The target was a two-component system response regulator from Actinomycetes.

Target sequence, possibly a single domain: MDDSRHEVRRAGRTVELSPTEYRLLNYLLSHQGHVLSRAQILEAVWQYDFGGDTVVVERFISNLRRKIDQGHAPLLHTVRGVGYTLREQAHK

Starting nanobody, numbered sequentially along the chain: QVQLVESGGGLAQAGGSLRLSCAASGRSVDDYAIAWFRQPPGKEREFVAAGSWSLGLEYYADSVKGRFTISRDNAKNTVYLQMNSLKPEDTAVYYCAASDRFSASRSEKYAYWGQGTQVTVSS

Modelled complex:
């Protein structure tokens, strides 16, 4: 387990994230509101590991969505044909 | 263009509790991610907790998890740090900080800072 990982909570409940899921969440949060391509995410989260297929990004996005959005207003959004973004659902 | 003012620091005994306040003006705390950092005597500033109300996410440093809770009062535009089970190691100047984007523990990403409030925990 990565020593730098902090406790994460969604709506007051602790969320158990793998080290990679934690890094993915942090990357999405640091670019909140921006649509990030699968290639951008792969490079940033799996940095210098271009041997991986972008399909791994879809798997981890699915896992993260299940852990943080299930039962709540969604934060993690798919923009078909473009990528993923993390943002609040509310109109602003 | 948010201004932050911390209050609620002071002297506490080990095992005791304090609640710090971070009053914001100029903009709503809902527009920002709000974090607490602390600087122990003679040490570098370190992360304590962060929250984003619009996202419903909170992060806590391992050293404070289960003891400290970040919260807010929307009507007062104020963020709180409830500190329970205090230890002498919690002695520090506590700062609240705000960022346009949720930046968790990355202090360089926070553009707006309060002046700090001293917390001293005696054994």
């Amino acid at each position: 387990m990565d020593d730098s990982r902090h406790e994460v909570r969604r709506a007051g409940r602790t969320v158990e994230l793998s080290p990679t899921e934690y890094r993915l969440l942090n990357y999405l949060l640091s670019h909140q509101g921006h649509v990030l391509s699968r290639a951008q995410i792969l490079e940033a989260v799996w940095q210098y590991d271009f041997g991986g297929d972008t399909v791994v990004v879809e798997r981890f996005i699915s896992n993260l969505r299940r852990k943080i959005d299930q039962g709540h207003a969604p934060l993690l959004h798919t923009v078909r044909g473009v990528g993923y973004t993390l943002r609040e659902q509310a109109h602003k | 263009q948010v201004q932050l003012v911390e209050s609620g620091g002071g002297l506490a005994q080990a095992g005791g509790s304090l609640r710090l306040s971070c009053a914001a003006s100029g903009r709503s705390v809902d527009d920002y991610a709000i974090a607490w950092f602390r600087q122990p005597p003679g040490k570098e500033r370190e992360f304590v907790a962060a929250g984003s109300w619009s996202l419903g996410l909170e992060y806590y440093a391992d050293s404070v998890k289960g003891r400290f809770t970040i919260s807010r009062d929307n009507a007062k535009n104020t963020v709180y740090l409830q500190m329970n089970s205090l230890k002498p190691e919690d002695t520090a100047v506590y700062y609240c900080a705000a960022s346009d984007r949720f930046s968790a523990s990355r202090s360089e990403k926070y553009a707006y800072w309060g002046q700090g409030t001293q917390v001293t925990v005696s054994s």

All structures and effects on binding here are a model's predictions, not measured results.

The first step mutated the nanobody's leucine 57 to tyrosine and glutamate 58 to histidine, both in CDR2. Predicted affinity fell sharply, and the starting design remained the reference. Leu57 had nestled against the target's Arg10, Leu29 and Leu75, while Glu58 made a backbone hydrogen bond with target Arg9. The variant had no reliable pose, so crowding by the larger tyrosine is only a guess.

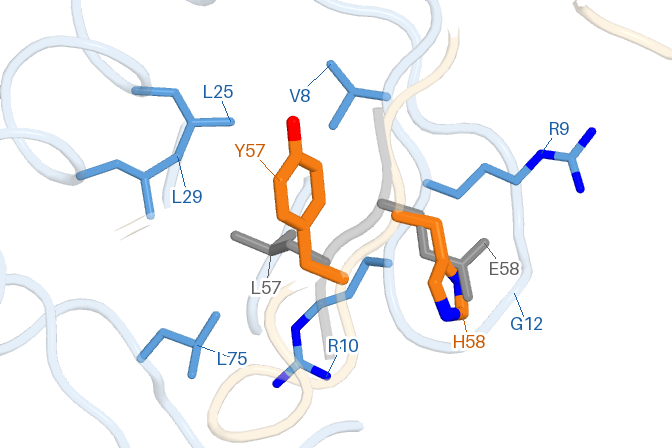
Leucine 57 to tyrosine and glutamate 58 to histidine, overlaid on the reference pose near target Arg9, Arg10, Leu29 and Leu75, with old side chains gray, new ones orange and target residues blue. Here and below, any dashes link polar atoms that lie close in one sampled model; the discussion ignores those that don't recur across predictions.

Next, serine 54 went to tryptophan and leucine 55 to valine, also in CDR2. This variant was modelled to engage the target far less strongly than the reference. Ser54 had touched target Glu88, and Leu55 had rested against the target's Gln32, Leu75, Leu86 and Glu88. The model could not place the variant with confidence, leaving it unclear which mutation mattered.

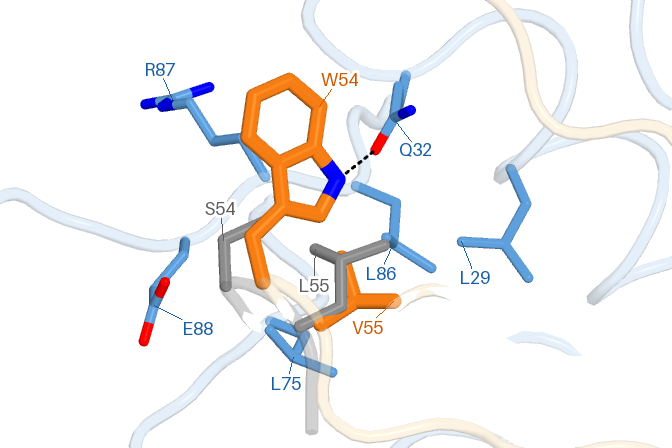
Serine 54 to tryptophan and leucine 55 to valine, with target Gln32, Leu75, Leu86 and Glu88.

The third step paired leucine 55 to valine with glycine 56 to arginine. It came out as roughly affinity-preserving in the prediction, and the reference stayed. Val55 kept the target's Leu75 and Leu86, lost Gln32 and Glu88, and gained a backbone hydrogen bond to Arg10. Arg56 retained glycine's backbone bond with target Ala11 and also leaned against that residue, while Ser54 traded its Glu88 contact for a hydrogen bond to target Gln32. Valine could evidently be tolerated, casting suspicion on the previous step's tryptophan.

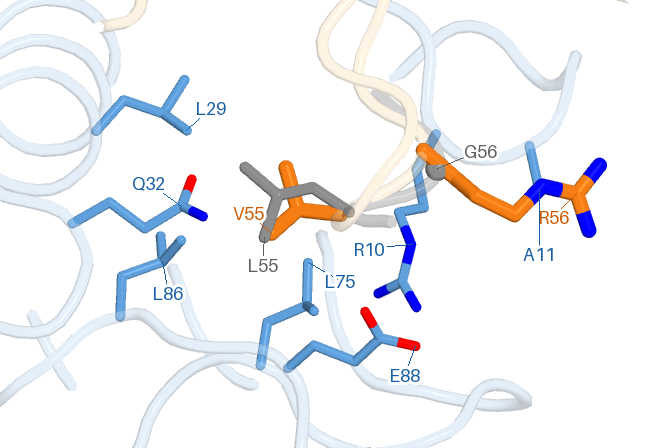
Leucine 55 to valine and glycine 56 to arginine, with target Arg10, Ala11, Leu75 and Leu86.

Mutating leucine 55 to asparagine and CDR2's tyrosine 59 to tryptophan left the nanobody a weaker predicted binder. Tyr59 had lain against the target's His6, Val8, Tyr22 and Leu29 and hydrogen-bonded to Asn26. Tryptophan is bulkier and lacks the hydroxyl, and asparagine is a polar partner for the target leucines around position 55. Either could have hurt, but no trustworthy pose emerged to tell.

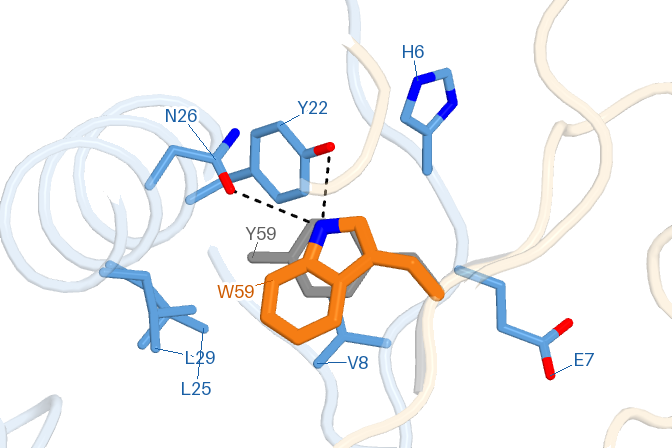
Tyrosine 59 to tryptophan, with target His6, Val8, Tyr22, Asn26 and Leu29.

Serine 54 to threonine with leucine 57 to proline was classed as strongly affinity-reducing by the model. The variant's position on the target was uncertain. Threonine is a modest change, whereas proline cannot reach as far as leucine and restricts the backbone. That may have disturbed the main-chain bonds that nanobody residues 56 and 58 made with the target.

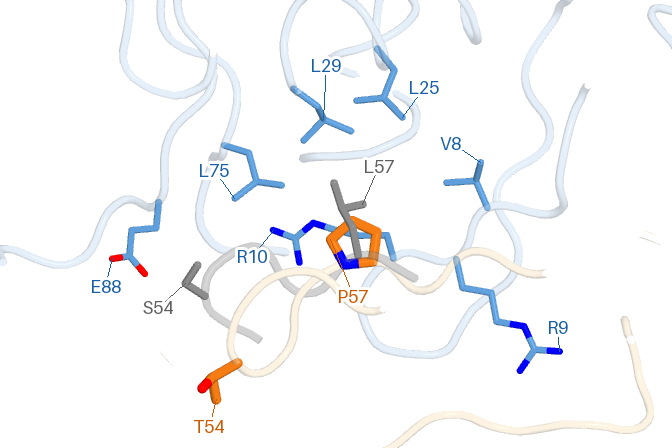
Serine 54 to threonine and leucine 57 to proline, overlaid on the reference pose near target Arg10, Leu29, Leu75 and Glu88.

The sixth step took glycine 56 to glutamate and CDR3's arginine 101 to histidine. Together they strengthened predicted binding, and this design became the reference. Glu56 kept the backbone bond with target Ala11, lay against Ala11 and Arg10, and formed a salt bridge with Arg10. Leu55 gained a backbone bond to the same arginine, though Ser54 slipped away from target Glu88. His101 gave up arginine's hydrogen bond to the backbone of target Ser30 and found no steady partner. The new charge pair was the likeliest benefit, although it was not tested alone.

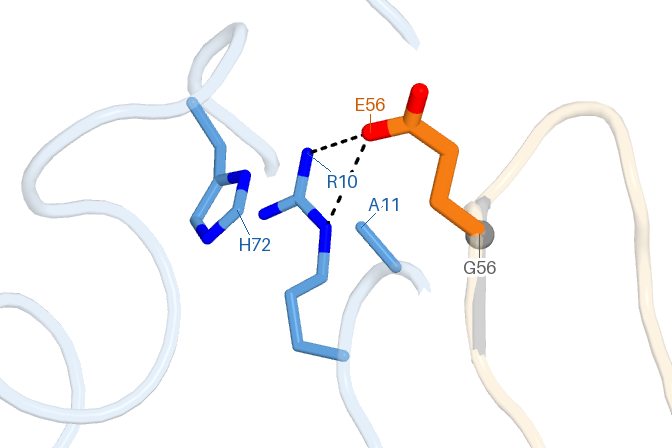
Glycine 56 to glutamate, with target Arg10, Ala11 and His72.

With CDR1's valine 29 mutated to isoleucine and serine 54 to arginine, predicted affinity rose, and both were carried into the new reference. Ser54 had only grazed target Glu88, but the long, positive Arg54 lay against it and formed a salt bridge. The nanobody's residue 29 had no steady target contact before or after, so the bridge was the more plausible cause.

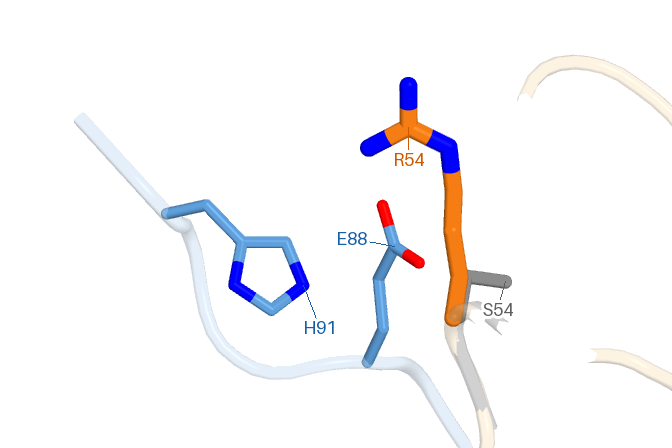
Serine 54 to arginine, with target Glu88 and His91.

The variant carrying glutamate 56 to aspartate and glutamate 58 to glycine was predicted to engage the target less strongly than the reference. Both positions kept their backbone bonds, and the framework's Phe68 and Thr69 even gained hydrogen bonds to target Arg9. However, the salt bridge to target Arg10 disappeared. Aspartate has glutamate's charge but is one carbon shorter, which suggests that reach mattered. Glycine may also have loosened the strand.

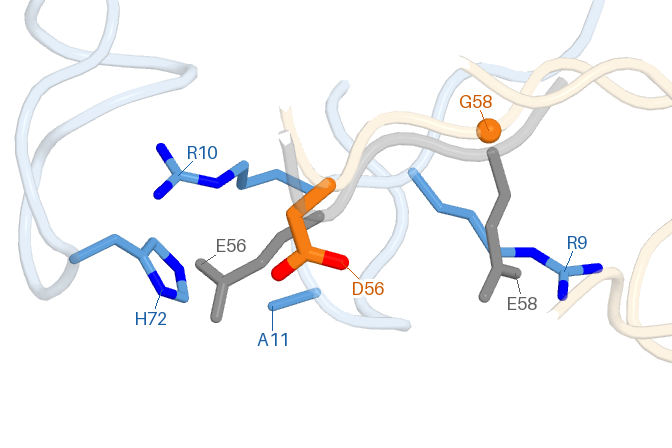
Glutamate 56 to aspartate and glutamate 58 to glycine, with target Arg9, Arg10 and Ala11.

Leucine 55 to aspartate, combined with glutamate 56 to aspartate, came out as strongly affinity-lowering in the prediction. No dependable pose was found. Besides shortening residue 56 again, this put a negative charge where leucine had met the target's Leu75, Leu86 and Glu88. Greasy neighbours and a like charge would probably both disfavor it.

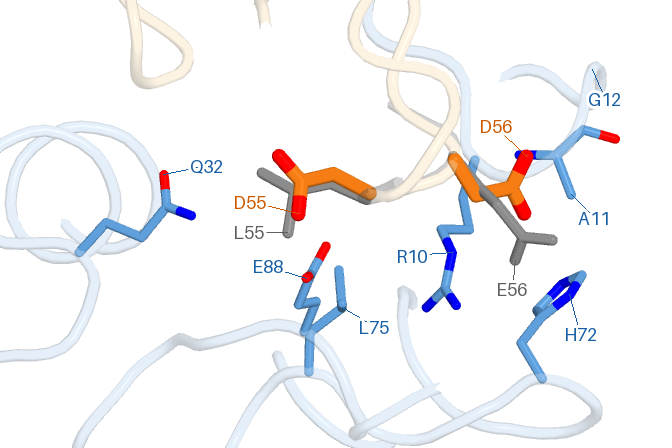
Leucine 55 and glutamate 56 each to aspartate, overlaid on the reference pose near target Arg10, Ala11, Leu75 and Glu88.

Swapping arginine 54 to threonine and tyrosine 59 to leucine left a weaker binder, by the model's estimate. Thr54 still touched target Glu88, with a hydrogen bond replacing the salt bridge. Leu59 held only target Val8, losing tyrosine's contacts with His6, Tyr22, Leu25 and Leu29 and its hydrogen bond to Asn26. Elsewhere, Leu57 lost target Leu29, and Ser105 in CDR3 lost its hydrogen bond to target His6. Leucine seemed too small to fill the ring's place, though the lost bridge may have shared the blame.

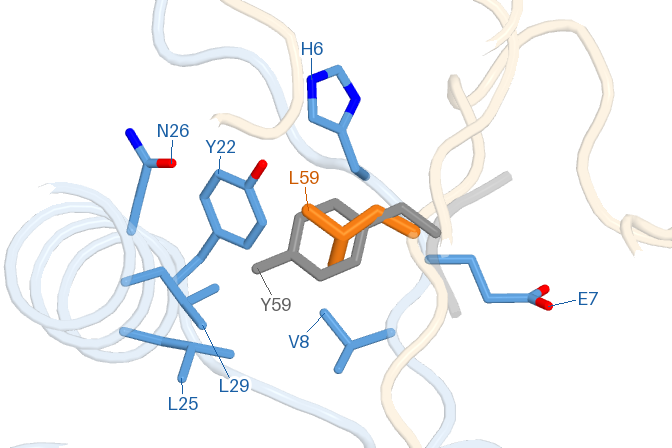
Tyrosine 59 to leucine, with target His6, Val8, Tyr22, Leu25, Asn26 and Leu29.

Glutamate 58 to glutamine with serine 105 to aspartate was classed as affinity-enhancing by the model, and became the reference. Gln58 kept the backbone bond with target Arg9 and added a hydrogen bond to the backbone of target Gly12. Its amide can donate a hydrogen bond, which a charged glutamate cannot. Asp105 touched and hydrogen-bonded to target His6 just as serine had, so the contacts did not reveal whether it contributed.

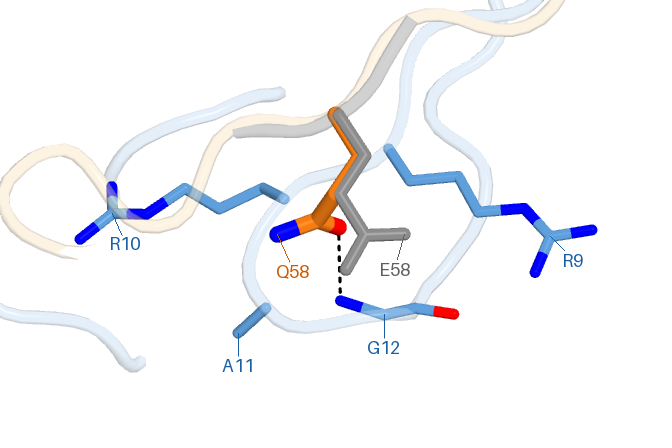
Glutamate 58 to glutamine, with target Arg9, Arg10, Ala11 and Gly12.

The twelfth step mutated glutamate 56 to tyrosine and glutamine 58 to tryptophan, which weakened predicted binding. The existing backbone bonds survived, both rings touched target Ala11, and Tyr56 added a backbone bond to target Arg10. But the Arg10 salt bridge and the Gly12 hydrogen bond were gone. Leu55 also lost the target's Gln32 and Leu86, and Leu57 lost Leu75, as though the bulky rings had shifted the loop.

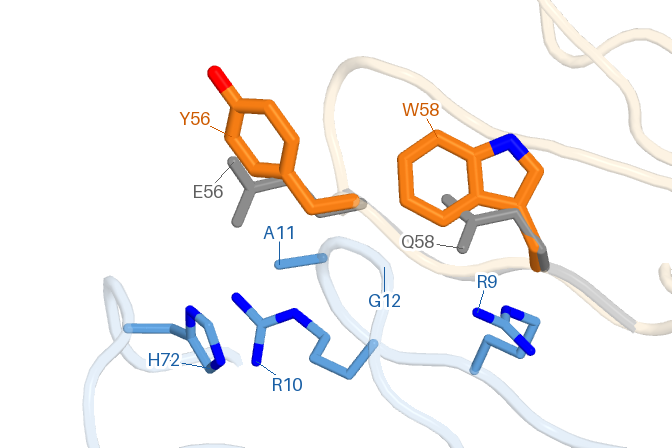
Glutamate 56 to tyrosine and glutamine 58 to tryptophan, with target Arg9, Arg10, Ala11 and Gly12.

For leucine 55 to isoleucine with CDR3's phenylalanine 102 to asparagine, predicted affinity fell steeply. Ile55 kept the target's Leu75 and Glu88 and gained a backbone bond to Arg10, but lost Gln32 and Leu86. Asn102 still touched target Leu29, as phenylalanine had, and hydrogen-bonded to Gln32. Meanwhile, the unmutated Tyr59 lost its contact with target His6 and its bond to Asn26. The damage thus spread beyond the mutated sites, and neither mutation could be singled out.

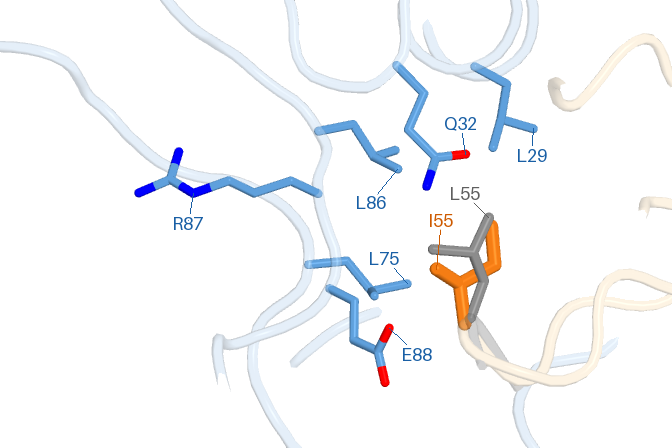
Leucine 55 to isoleucine, with target Gln32, Leu75, Leu86 and Glu88.

With histidine 101 to alanine and phenylalanine 102 to proline, the nanobody was modelled to engage the target far less strongly than the reference. His101 had only brushed target Gln32, and Ala101 had no steady contact. Pro102 touched the target's Leu29 and Gln32, and framework Asp62 picked up target Arg5. Yet Tyr59 again lost target His6 and Asn26. Seeing this with both asparagine and proline suggested that the Phe102 ring helped keep Tyr59 seated.

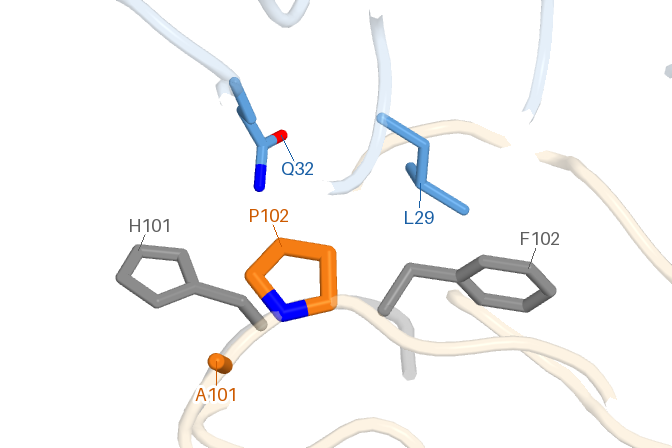
Histidine 101 to alanine and phenylalanine 102 to proline, with target Leu29 and Gln32.

Phenylalanine 102 to aspartate with aspartate 105 to proline was predicted to be strongly affinity-lowering. The model settled on no convincing arrangement, so any explanation is tentative. The first mutation replaced the ring beside target Leu29 with a charge, and the second removed the side chain that had hydrogen-bonded to target His6.

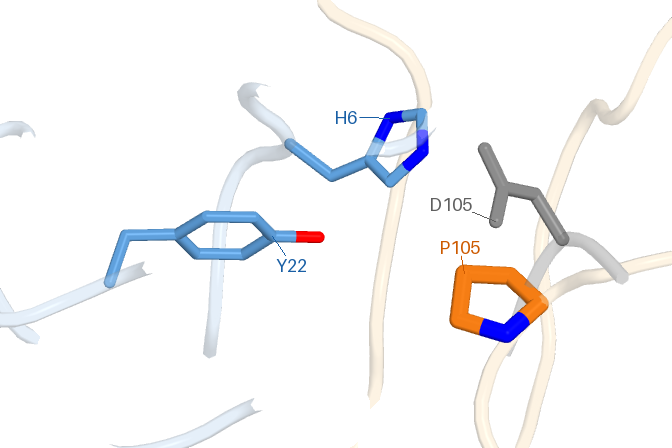
Aspartate 105 to proline, with target His6 and Tyr22.

Swapping arginine 54 to tyrosine and aspartate 105 to histidine left a much weaker predicted binder. Tyrosine could not replace the salt bridge with target Glu88, and histidine put a ring where a small polar group had met target His6. With the pose unresolved, their separate effects remained unknown.

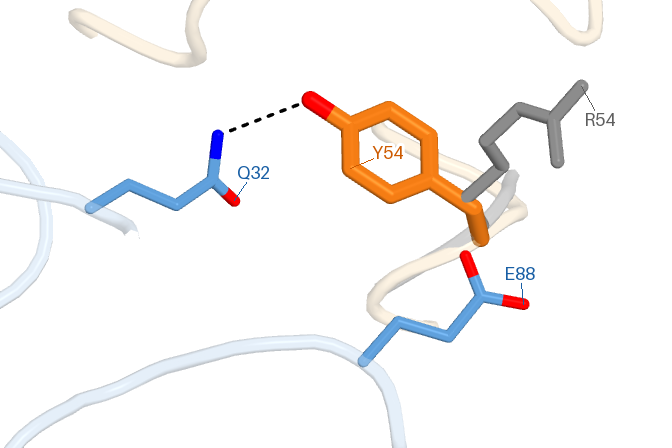
Arginine 54 to tyrosine, with target Gln32 and Glu88.

The best design overall was the reference from step eleven, which had a confidently modelled interface and was predicted to bind far better than the start. It carried valine 29 to isoleucine, serine 54 to arginine, glycine 56 to glutamate, glutamate 58 to glutamine, arginine 101 to histidine and serine 105 to aspartate.

Final sequence: QVQLVESGGGLAQAGGSLRLSCAASGRSIDDYAIAWFRQPPGKEREFVAAGSWRLELQYYADSVKGRFTISRDNAKNTVYLQMNSLKPEDTAVYYCAASDHFSADRSEKYAYWGQGTQVTVSS

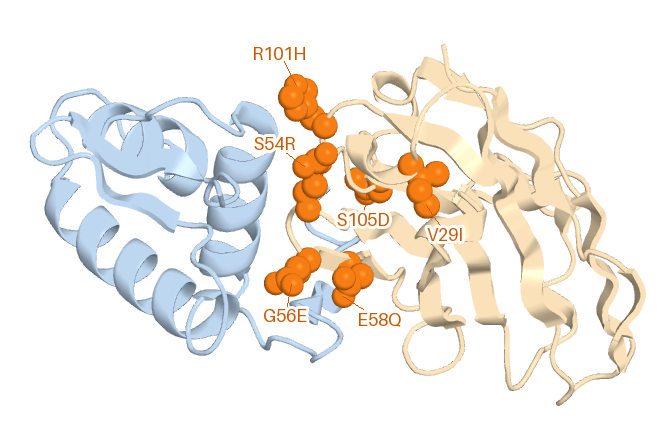
The whole final complex, with the target pale blue, the nanobody pale orange and side chains that differ from the start as orange spheres.

Against this target, the predictions favored an interface carried mainly by CDR2, with nanobody residues 56, 58 and 60 pairing backbone to backbone with the target's Ala11, Arg9 and Glu7. Its hydrophobic center was Leu55, Leu57 and Tyr59, supported by CDR3's Phe102, facing the target's Val8, Leu29, Leu75 and Leu86. Around that, they favored long, complementary side chains: arginine at 54 for target Glu88, glutamate at 56 for target Arg10, and glutamine at 58 for the backbone of target Gly12. A small polar residue at 105 suited target His6, which framework Phe47 also touched.

Because mutations came in pairs, the warnings are less certain individually. The predictions disfavored aromatic rings at 54 and 56 through 58, polar residues at 55, the shorter aspartate at 56, proline at 57 or 105, and any tested replacement of Tyr59 or Phe102. They favored keeping the hydrophobic center intact and adding well-matched charges and hydrogen bonds at its rim.